# A nanobody on the surface of methyltransferase H

The surface covered by this nanobody combines helices and loops. Neighbouring tyrosines lead into a loop with exposed backbone, and helical leucine, phenylalanine and asparagine side chains lie nearby. It belongs to ribosomal RNA large subunit methyltransferase H from Caldisericota, and the sequence may represent just one domain of that protein.

Target sequence: MKIKIFAVDRLKKDYNKMAALDYLERIKYYISIEVIEVTEEKLPKFISKENYNIILDEKGNELTSVELSQFIQKLLSSQSKDIAFFIGGAEGFSSEVKGKGDYTLSLSKLTLPHELARVILLEQIYRAFTIINNEKYHK

Starting nanobody: QVQLVESGGGLVQPRGSLRLSCAASGFTVRYFGMSWYRQAPGKEREMVSTINPEGDKTNYSDSVKGRFTISRDNAKNTVYLHMNSLKPEDTAVYYCNAIARRGLPWGQGTQVTVSS

A model of the two together, with the target as the first chain:
């Protein structure tokens, strides 16, 4: 079981690339994780019954960092599928695509730029593991 | 059901060597960072060594650095701790666990006793 992040296109801004890499390497201390960059057209094709599929959408379920850590911990302990997060393009996901997911997550009620949303997701995944391990990163 | 079974401990003379094993069942170690911990009588359990999922990054506490080596064999679903140059202060029960899965039950551990 590992974490997969399916995202539209490469990061273009250098500061976003650096931030994403930093959090990605920190997460790799705890668990295998990969970022898979695909076209917006192909992204929904990677939603597979072999994964636990989490769709990112601003209208999804809002979790605190503590609640997200509990959710991830439950998935790690209660099932063996890979955990797949899906970050859409500018137009987001159709209702049909969201219906294929196992869970719909909101990072914020605020509209976020797509590159920043990826960085925030990675930071929140890292934060979740620090909470699971009682590390002082989360206060 | 997840189980972690530690083995390979024993009584050993100072400067001796031991190889500990941590066999997992109901849980695949391949994708997780793994750690060895130890607990001496009357003390808190302390982290001894860590290894990332890919096996290419390891960390050691200052007290064991240069003497202990953590490794993994994903085909056997097992993590190892090679202990060299053992000292009486290494006497403890040794445990393994996944770093990411803090809520996993601890195994019984394996006793390492270094005679004085």
């Amino acid at each position: 079981m590992k974490i997969k992040i399916f995202a539209v296109d490469r990061l273009k801004k250098d500061y976003n690339k650096m931030a994403a890499l930093d959090y990605l390497e920190r997460i790799k201390y705890y668990i295998s994780i990969e970022v898979i960059e695909v076209t917006e057209e192909k992204l929904p094709k990677f939603i597979s019954k072999e994964n636990y599929n989490i769709i990112l959408d601003e209208k999804g379920n809002e979790l605190t960092s503590v609640e997200l850590s509990q959710f991830i911990q439950k998935l790690l302990s209660s099932q063996s599928k890979d955990i797949a997060f899906f970050i859409g393009g500018a137009e987001g996901f159709s209702s049909e695509v969201k219906g294929k997911g196992d869970y719909t997550l909101s990072l914020s009620k605020l509209t976020l730029p797509h590159e920043l949303a990826r960085v925030i997701l990675l930071e929140q995944i890292y934060r979740a593991f620090t909470i699971i391990n009682n590390e002082k990163y989360h206060k | 059901q997840v189980q972690l079974v530690e083995s390979g401990g024993g009584l050993v003379q100072p400067r001796g060597s031991l190889r500990l094993s941590c066999a997992a069942s109901g849980f695949t170690v391949r994708y997780f960072g793994m750690s060895w911990y130890r607990q001496a009588p009357g003390k808190e359990r302390e982290m001894v060594s860590t290894i990332n999922p890919e096996g290419d990054k390891t960390n050691y506490s200052d007290s064991v650095k240069g003497r202990f080596t953590i490794s993994r064999d994903n085909a056997k679903n097992t993590v190892y701790l090679h202990m060299n140059s053992l000292k009486p202060e290494d006497t403890a029960v040794y445990y393994c666990n996944a770093i990411a899965r803090r809520g996993l039950p601890w195994g019984q551990g394996t006793q390492v006793t270094v005679s004085s």

Every structure and outcome here is a computer prediction, and none comes from an experiment. Residues are numbered sequentially along each chain, without an antibody numbering scheme.

At the outset, the binder's CDR1 and CDR2 loops meet the target from Tyr29 to Ser32, with further contacts at Met1, Lys2 and Glu25. CDR3 reaches from the target's tyrosines to Leu76, Phe129 and Asn133. Each round edits the reference, meaning the best design so far, and is compared with it.

## The loops against Tyr29 to Ser32

Round 1 makes the edit Gly33Tyr in CDR1, and the modelled interface deteriorates sharply. In the reference, the binder's Gly33 forms a backbone-to-backbone hydrogen bond with the target's Tyr30. The variant has no reliable pose, so its contacts cannot be read. Backbones that approach this closely may leave little room for a side chain, least of all an aromatic one.

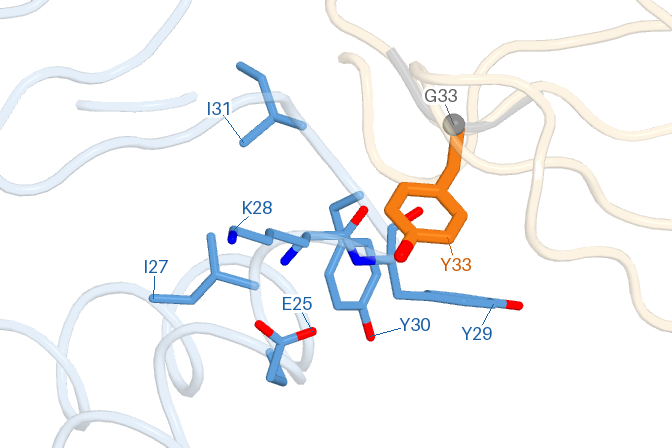
Gly33Tyr laid onto the earlier design's pose near target Tyr29, Tyr30 and Ile31, with the old side chain in gray, the new one in orange and target residues in blue. The close-ups each come from a single predicted structure, whose polar contacts are dashed; a bond that most other predictions lack is treated as absent in the text.

Round 2 pairs Ile99Gln with Arg102Thr in CDR3, and predicted affinity is much lower. The binder's Ile99 rests on the target's Tyr29 and Tyr30 and hydrogen-bonds to Asn133 through its backbone, while Arg102 lies against Asn133. The edited binder cannot be placed with confidence. A polar amide may be a poor partner for the rings, and threonine has far less reach than arginine, but this round cannot separate the two effects.

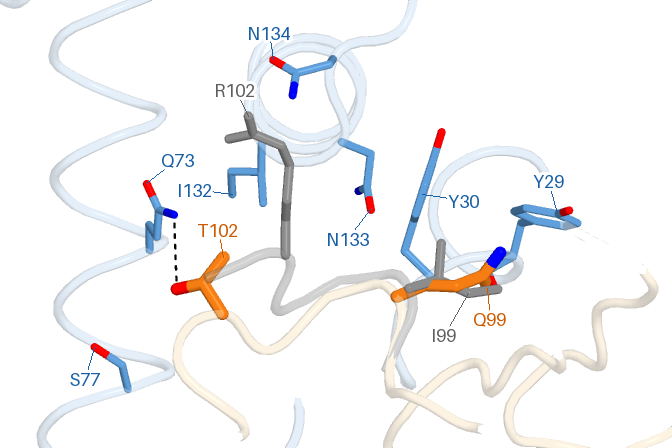
Ile99Gln and Arg102Thr with target Tyr29, Tyr30, Ile132 and Asn133.

With Tyr31Lys in round 3, the design ranks far worse. The binder's Tyr31, in CDR1, covers the target's Met1, Lys2 and Ser32 and pairs its backbone with that of Ser32. No dependable pose emerges for the lysine variant. Removing the ring while bringing a positive charge toward the target's Lys2 is a plausible cause.

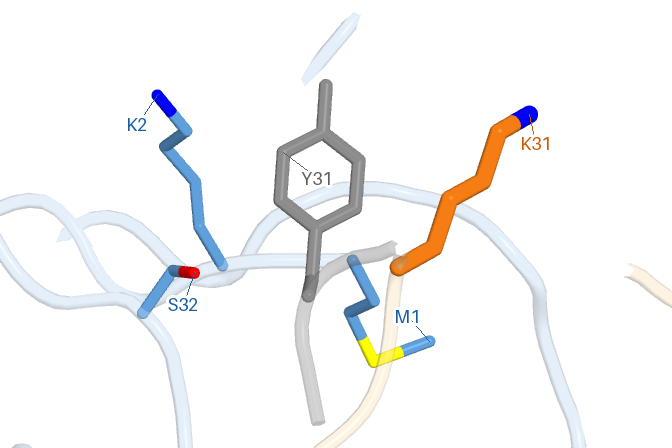
Tyr31Lys beside target Met1, Lys2 and Ser32.

Round 4 tries Tyr31Ala, and predicted affinity decreases. The pose is again uncertain. Alanine adds no charge, which suggests that the tyrosine offers the target's Met1, Lys2 and Ser32 something a methyl group cannot, whether surface area or polarity.

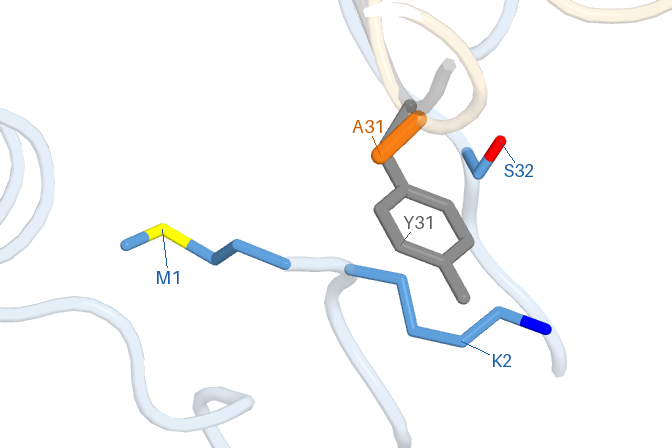
Tyr31Ala beside target Met1, Lys2 and Ser32.

Gly33Leu, in round 5, gives a much lower predicted affinity. The model no longer settles on a pose in which to look for the backbone bond to the target's Tyr30. Since an aliphatic side chain fares as poorly as an aromatic one, the likely problem is bulk, or a backbone shape that only glycine adopts easily.

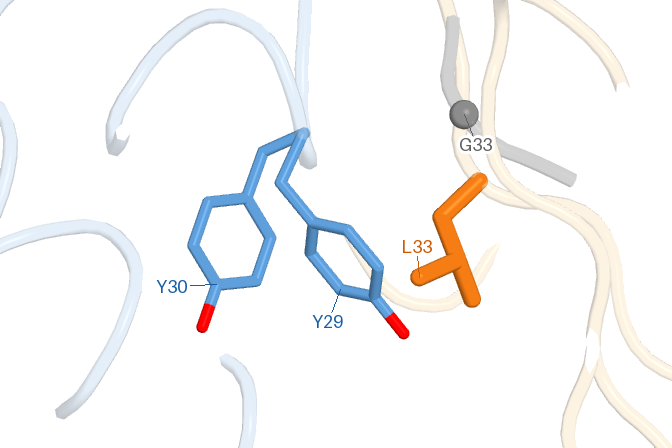
Gly33Leu next to target Tyr29 and Tyr30.

Round 6 brings Pro53Ile to CDR2, and the variant ranks far below the reference. The binder's Pro53 sits against the target's Ile31 and Ser32, whereas the isoleucine variant has no trustworthy placement. Both residues are nonpolar, so the compact ring of proline, or its restraint on the loop, may be what counts. After these rounds the starting design is still the reference.

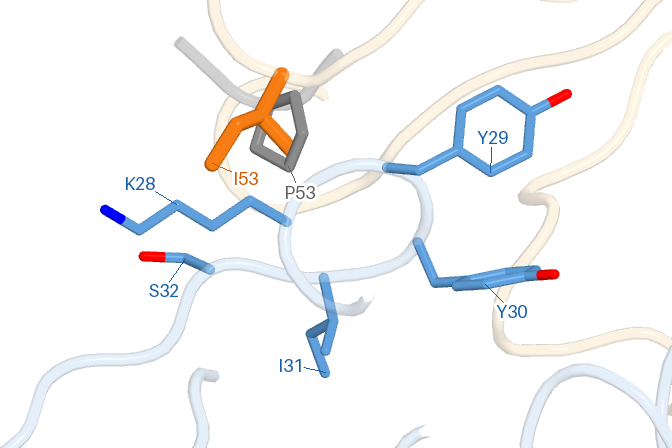
Pro53Ile with the target stretch from Lys28 to Ser32.

## The tyrosine pair and the Lys2 edge

Round 7 makes the edit Ile99Leu, and the modelled interface improves. Like isoleucine, the binder's Leu99 lies on the target's Tyr29 and Tyr30 and keeps the backbone hydrogen bond to Asn133, so the contacts do not explain the gain. Leucine branches one carbon farther from the backbone and may fit the rings more comfortably. Leu99 is carried into the new reference.

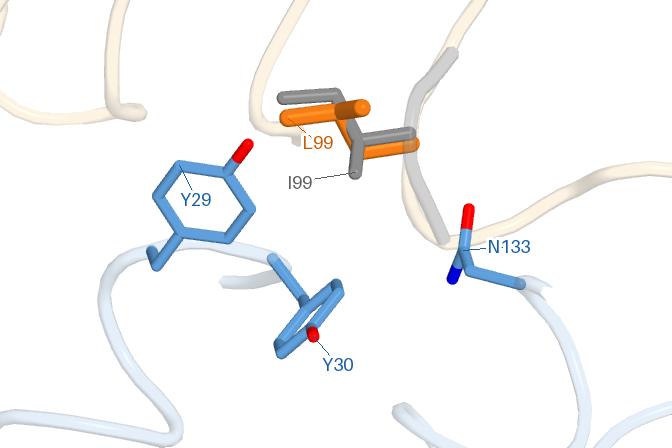
Ile99Leu with target Tyr29, Tyr30 and Asn133.

In round 8, Tyr31Arg lowers predicted affinity. The binder's Arg31 keeps the backbone pairing with the target's Ser32 and still touches Lys2, but loses the tyrosine's packing on Met1 and Ser32. It gains a salt bridge to the target's Asp82, and the binder's Arg101 picks up a hydrogen bond to the backbone of target Ser77. These gains apparently fail to offset the lost packing and a positive charge close to Lys2, the same liability suspected for lysine.

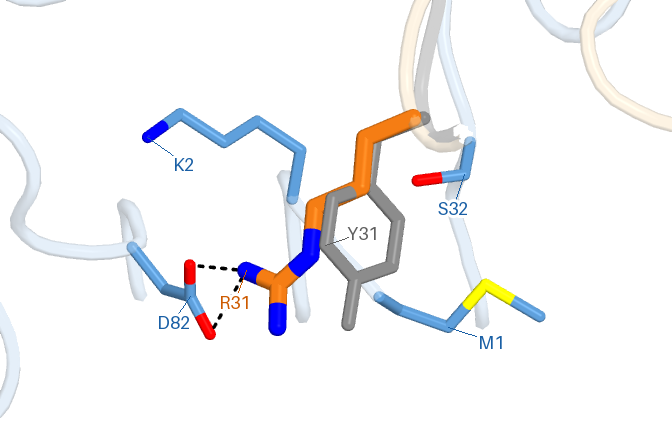
Tyr31Arg among target Met1, Lys2, Ser32 and Asp82.

Round 9 tests Tyr31Phe, which ranks worse than the reference. Phenylalanine reproduces the packing on the target's Met1, Lys2 and Ser32, along with the backbone bond, leaving no lost contact to account for the result. Only the hydroxyl is missing, a hint that this site prefers some polarity.

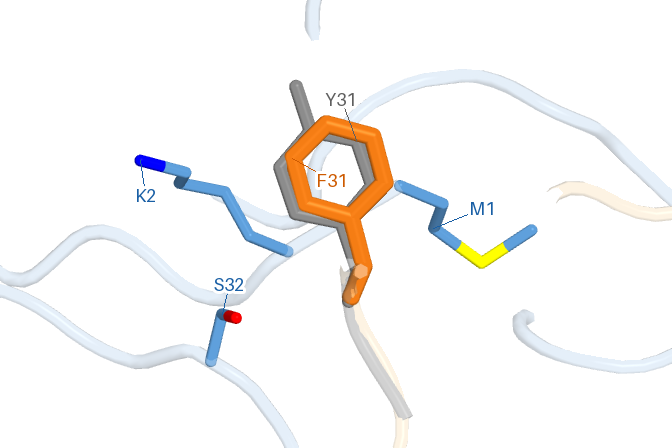
Tyr31Phe beside target Met1, Lys2 and Ser32.

Round 10 combines Tyr31Asp with Arg101Leu, and predicted affinity increases greatly. The binder's Asp31 gives up packing on the target's Met1 and Ser32, but stays against Lys2, keeps the backbone pairing and adds another hydrogen bond to Ser32. Its negative charge should suit the neighbourhood of Lys2, although it also lies near the like-charged target Asp82.

In CDR3, Leu101 trades the arginine's hydrogen bond to the backbone of target Leu76 for packing that covers Ser77 as well as Leu76. Elsewhere in the binder, Phe32 now reaches Lys2, and Arg102 leaves Ile132 while bonding to the backbone of Asn133. Neither edit is tested alone, so the credit stays shared, and both enter the reference.

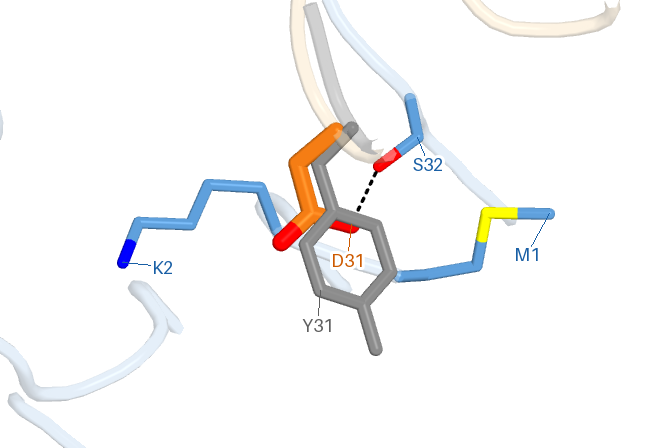
Tyr31Asp beside target Met1, Lys2 and Ser32.

## CDR3 along the helices

With Leu101Ile in round 11, predicted affinity is higher. The binder's Ile101 keeps the packing on the target's Leu76 and Ser77, and the backbones of both Ile101 and Arg102 now hydrogen-bond to target Gln73. In exchange, Arg102 loses its bond to the Asn133 backbone, and the binder's Pro53 and Ala100 come away from target Ser32 and Tyr30, respectively. Isoleucine branches close to the main chain and may hold the loop in a shape that faces Gln73. The edit is kept in the reference.

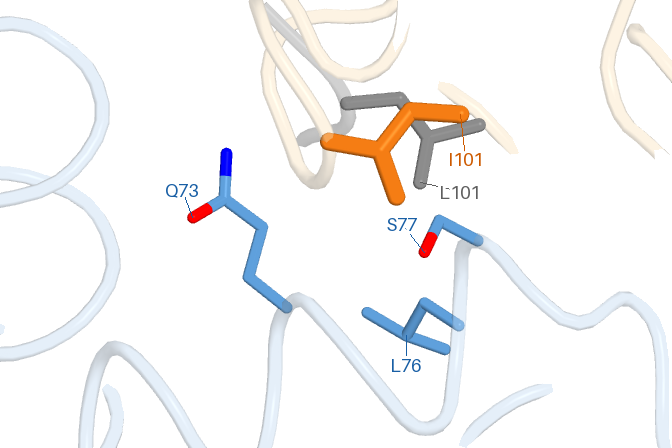
Leu101Ile with target Gln73, Leu76 and Ser77.

Round 12 introduces Leu99Gln, and the modelled interface deteriorates markedly. Glutamine retains the contact with the target's Tyr30 and the backbone bond to Asn133, but no longer packs on Tyr29. The binder's Asn52 and Asn59 engage that tyrosine instead, without making up the difference. This single edit supports the suspicion from round 2 that the rings need a nonpolar partner.

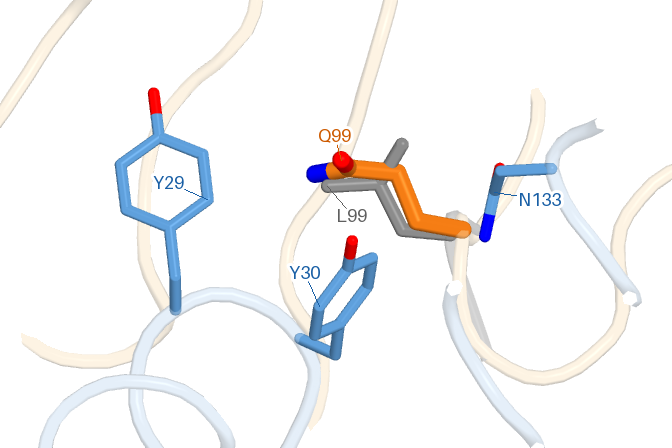
Leu99Gln with target Tyr29, Tyr30 and Asn133.

Leu99Phe and Ile101Thr come together in round 13, and the design ranks far worse. The binder's Phe99 keeps the leucine's contacts and also packs on the target's Asn133. Thr101 preserves the backbone bond to Gln73 and the contact with Leu76, but lets go of Ser77.

The surroundings shift too. The binder's Thr50, Val2 and Ala100 leave target Tyr29, Ser77 and Ile31, respectively, while its Asn52 meets Tyr29 and its Pro53 and Ala100 meet Tyr30. A larger ring may displace the loops, or threonine may be too small and polar for its patch. Either edit could be responsible.

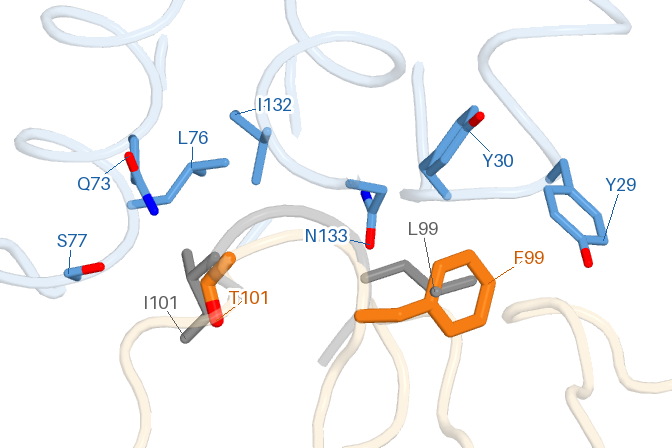
Leu99Phe and Ile101Thr with target Tyr29, Tyr30, Gln73, Leu76, Ser77 and Asn133.

Round 14 joins Arg102Ile to Leu104Arg, and predicted affinity decreases steeply. The binder's Ile102 still touches the target's Asn133, but lacks the arginine's packing on Ile132 and its backbone bond to Gln73. Leu104 lies on target Gln73 and Ser77, whereas Arg104 finds no lasting partner. The binder's Val2 also leaves Ser77, its Asp31 shifts from Lys2 and a Ser32 hydrogen bond toward Met1, and its Ala100 regains Tyr30. The hold on the Gln73 helix appears to loosen, though the blame cannot be divided between the edits.

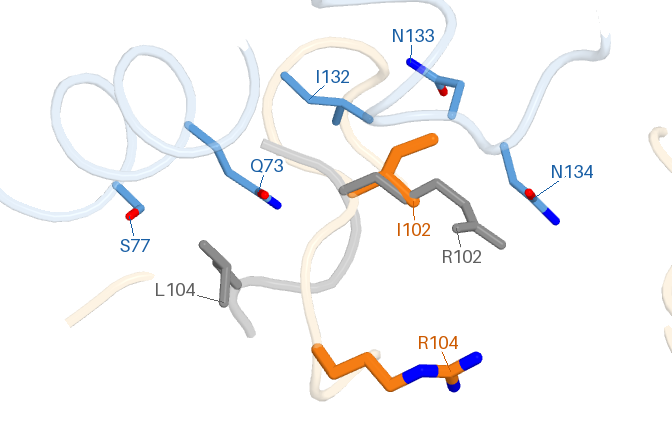
Arg102Ile and Leu104Arg with target Gln73, Ser77, Ile132 and Asn133.

## The base of CDR1

Round 15 makes the edit Gly26Asn, and predicted affinity is far lower. Neither residue makes a persistent contact with the target, so the effect is probably indirect. The binder's Val2 and Ile101 both lose target Ser77, and Ile101 loses its bond to Gln73. New packing by the binder's Asp31 and Pro53 on Ser32, and Ala100 on Tyr30, does not compensate. Glycine may permit a turn that lets the binder sit close to the helix. The reference is unchanged.

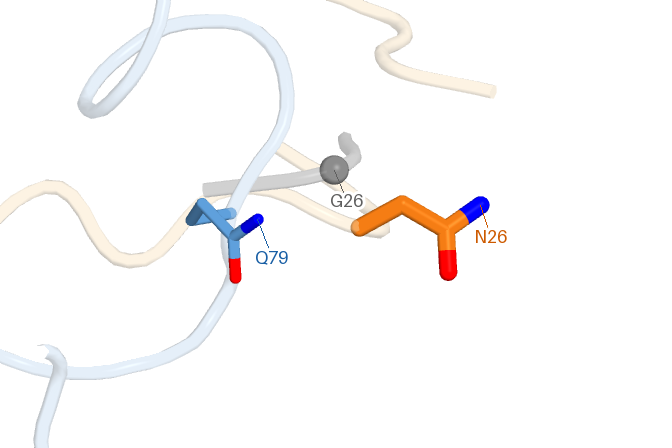
Gly26Asn with target Gln79.

## The whole interface

The best design overall is the one from round 11, which carries Tyr31Asp, Ile99Leu and Arg101Ile. It ranks far better than the start, and its interface is predicted with confidence.

Final nanobody: QVQLVESGGGLVQPRGSLRLSCAASGFTVRDFGMSWYRQAPGKEREMVSTINPEGDKTNYSDSVKGRFTISRDNAKNTVYLHMNSLKPEDTAVYYCNALAIRGLPWGQGTQVTVSS

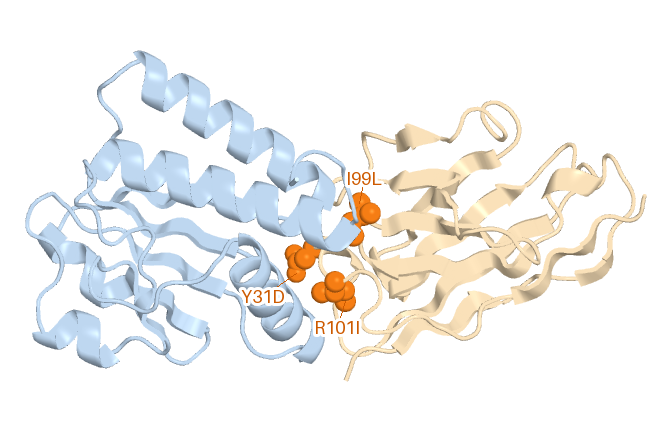
The final complex, with the target in pale blue, the binder in pale orange and side chains that differ from the start as orange spheres.

## What this target wants

The predictions favor a close backbone approach to the target's Tyr30 and Ser32, with glycine at binder position 33 and proline at 53. Position 99 does best with leucine against Tyr29 and Tyr30, ahead of isoleucine and well ahead of glutamine. At position 31, beside the target's Lys2, the favored designs carry aspartate, though its benefit is seen only together with an edit at 101.

On the target's Gln73, Leu76 and Ser77, the predictions favor a branched nonpolar side chain at binder position 101, preferably isoleucine, with the CDR3 backbone bonded to Gln73. Arg102 and Leu104 are worth keeping, on the evidence of paired edits. The changes to avoid are bulk at 33, a polar side chain at 99, positive charge at 31, and replacement of Gly26, which seems to support the interface without touching the target.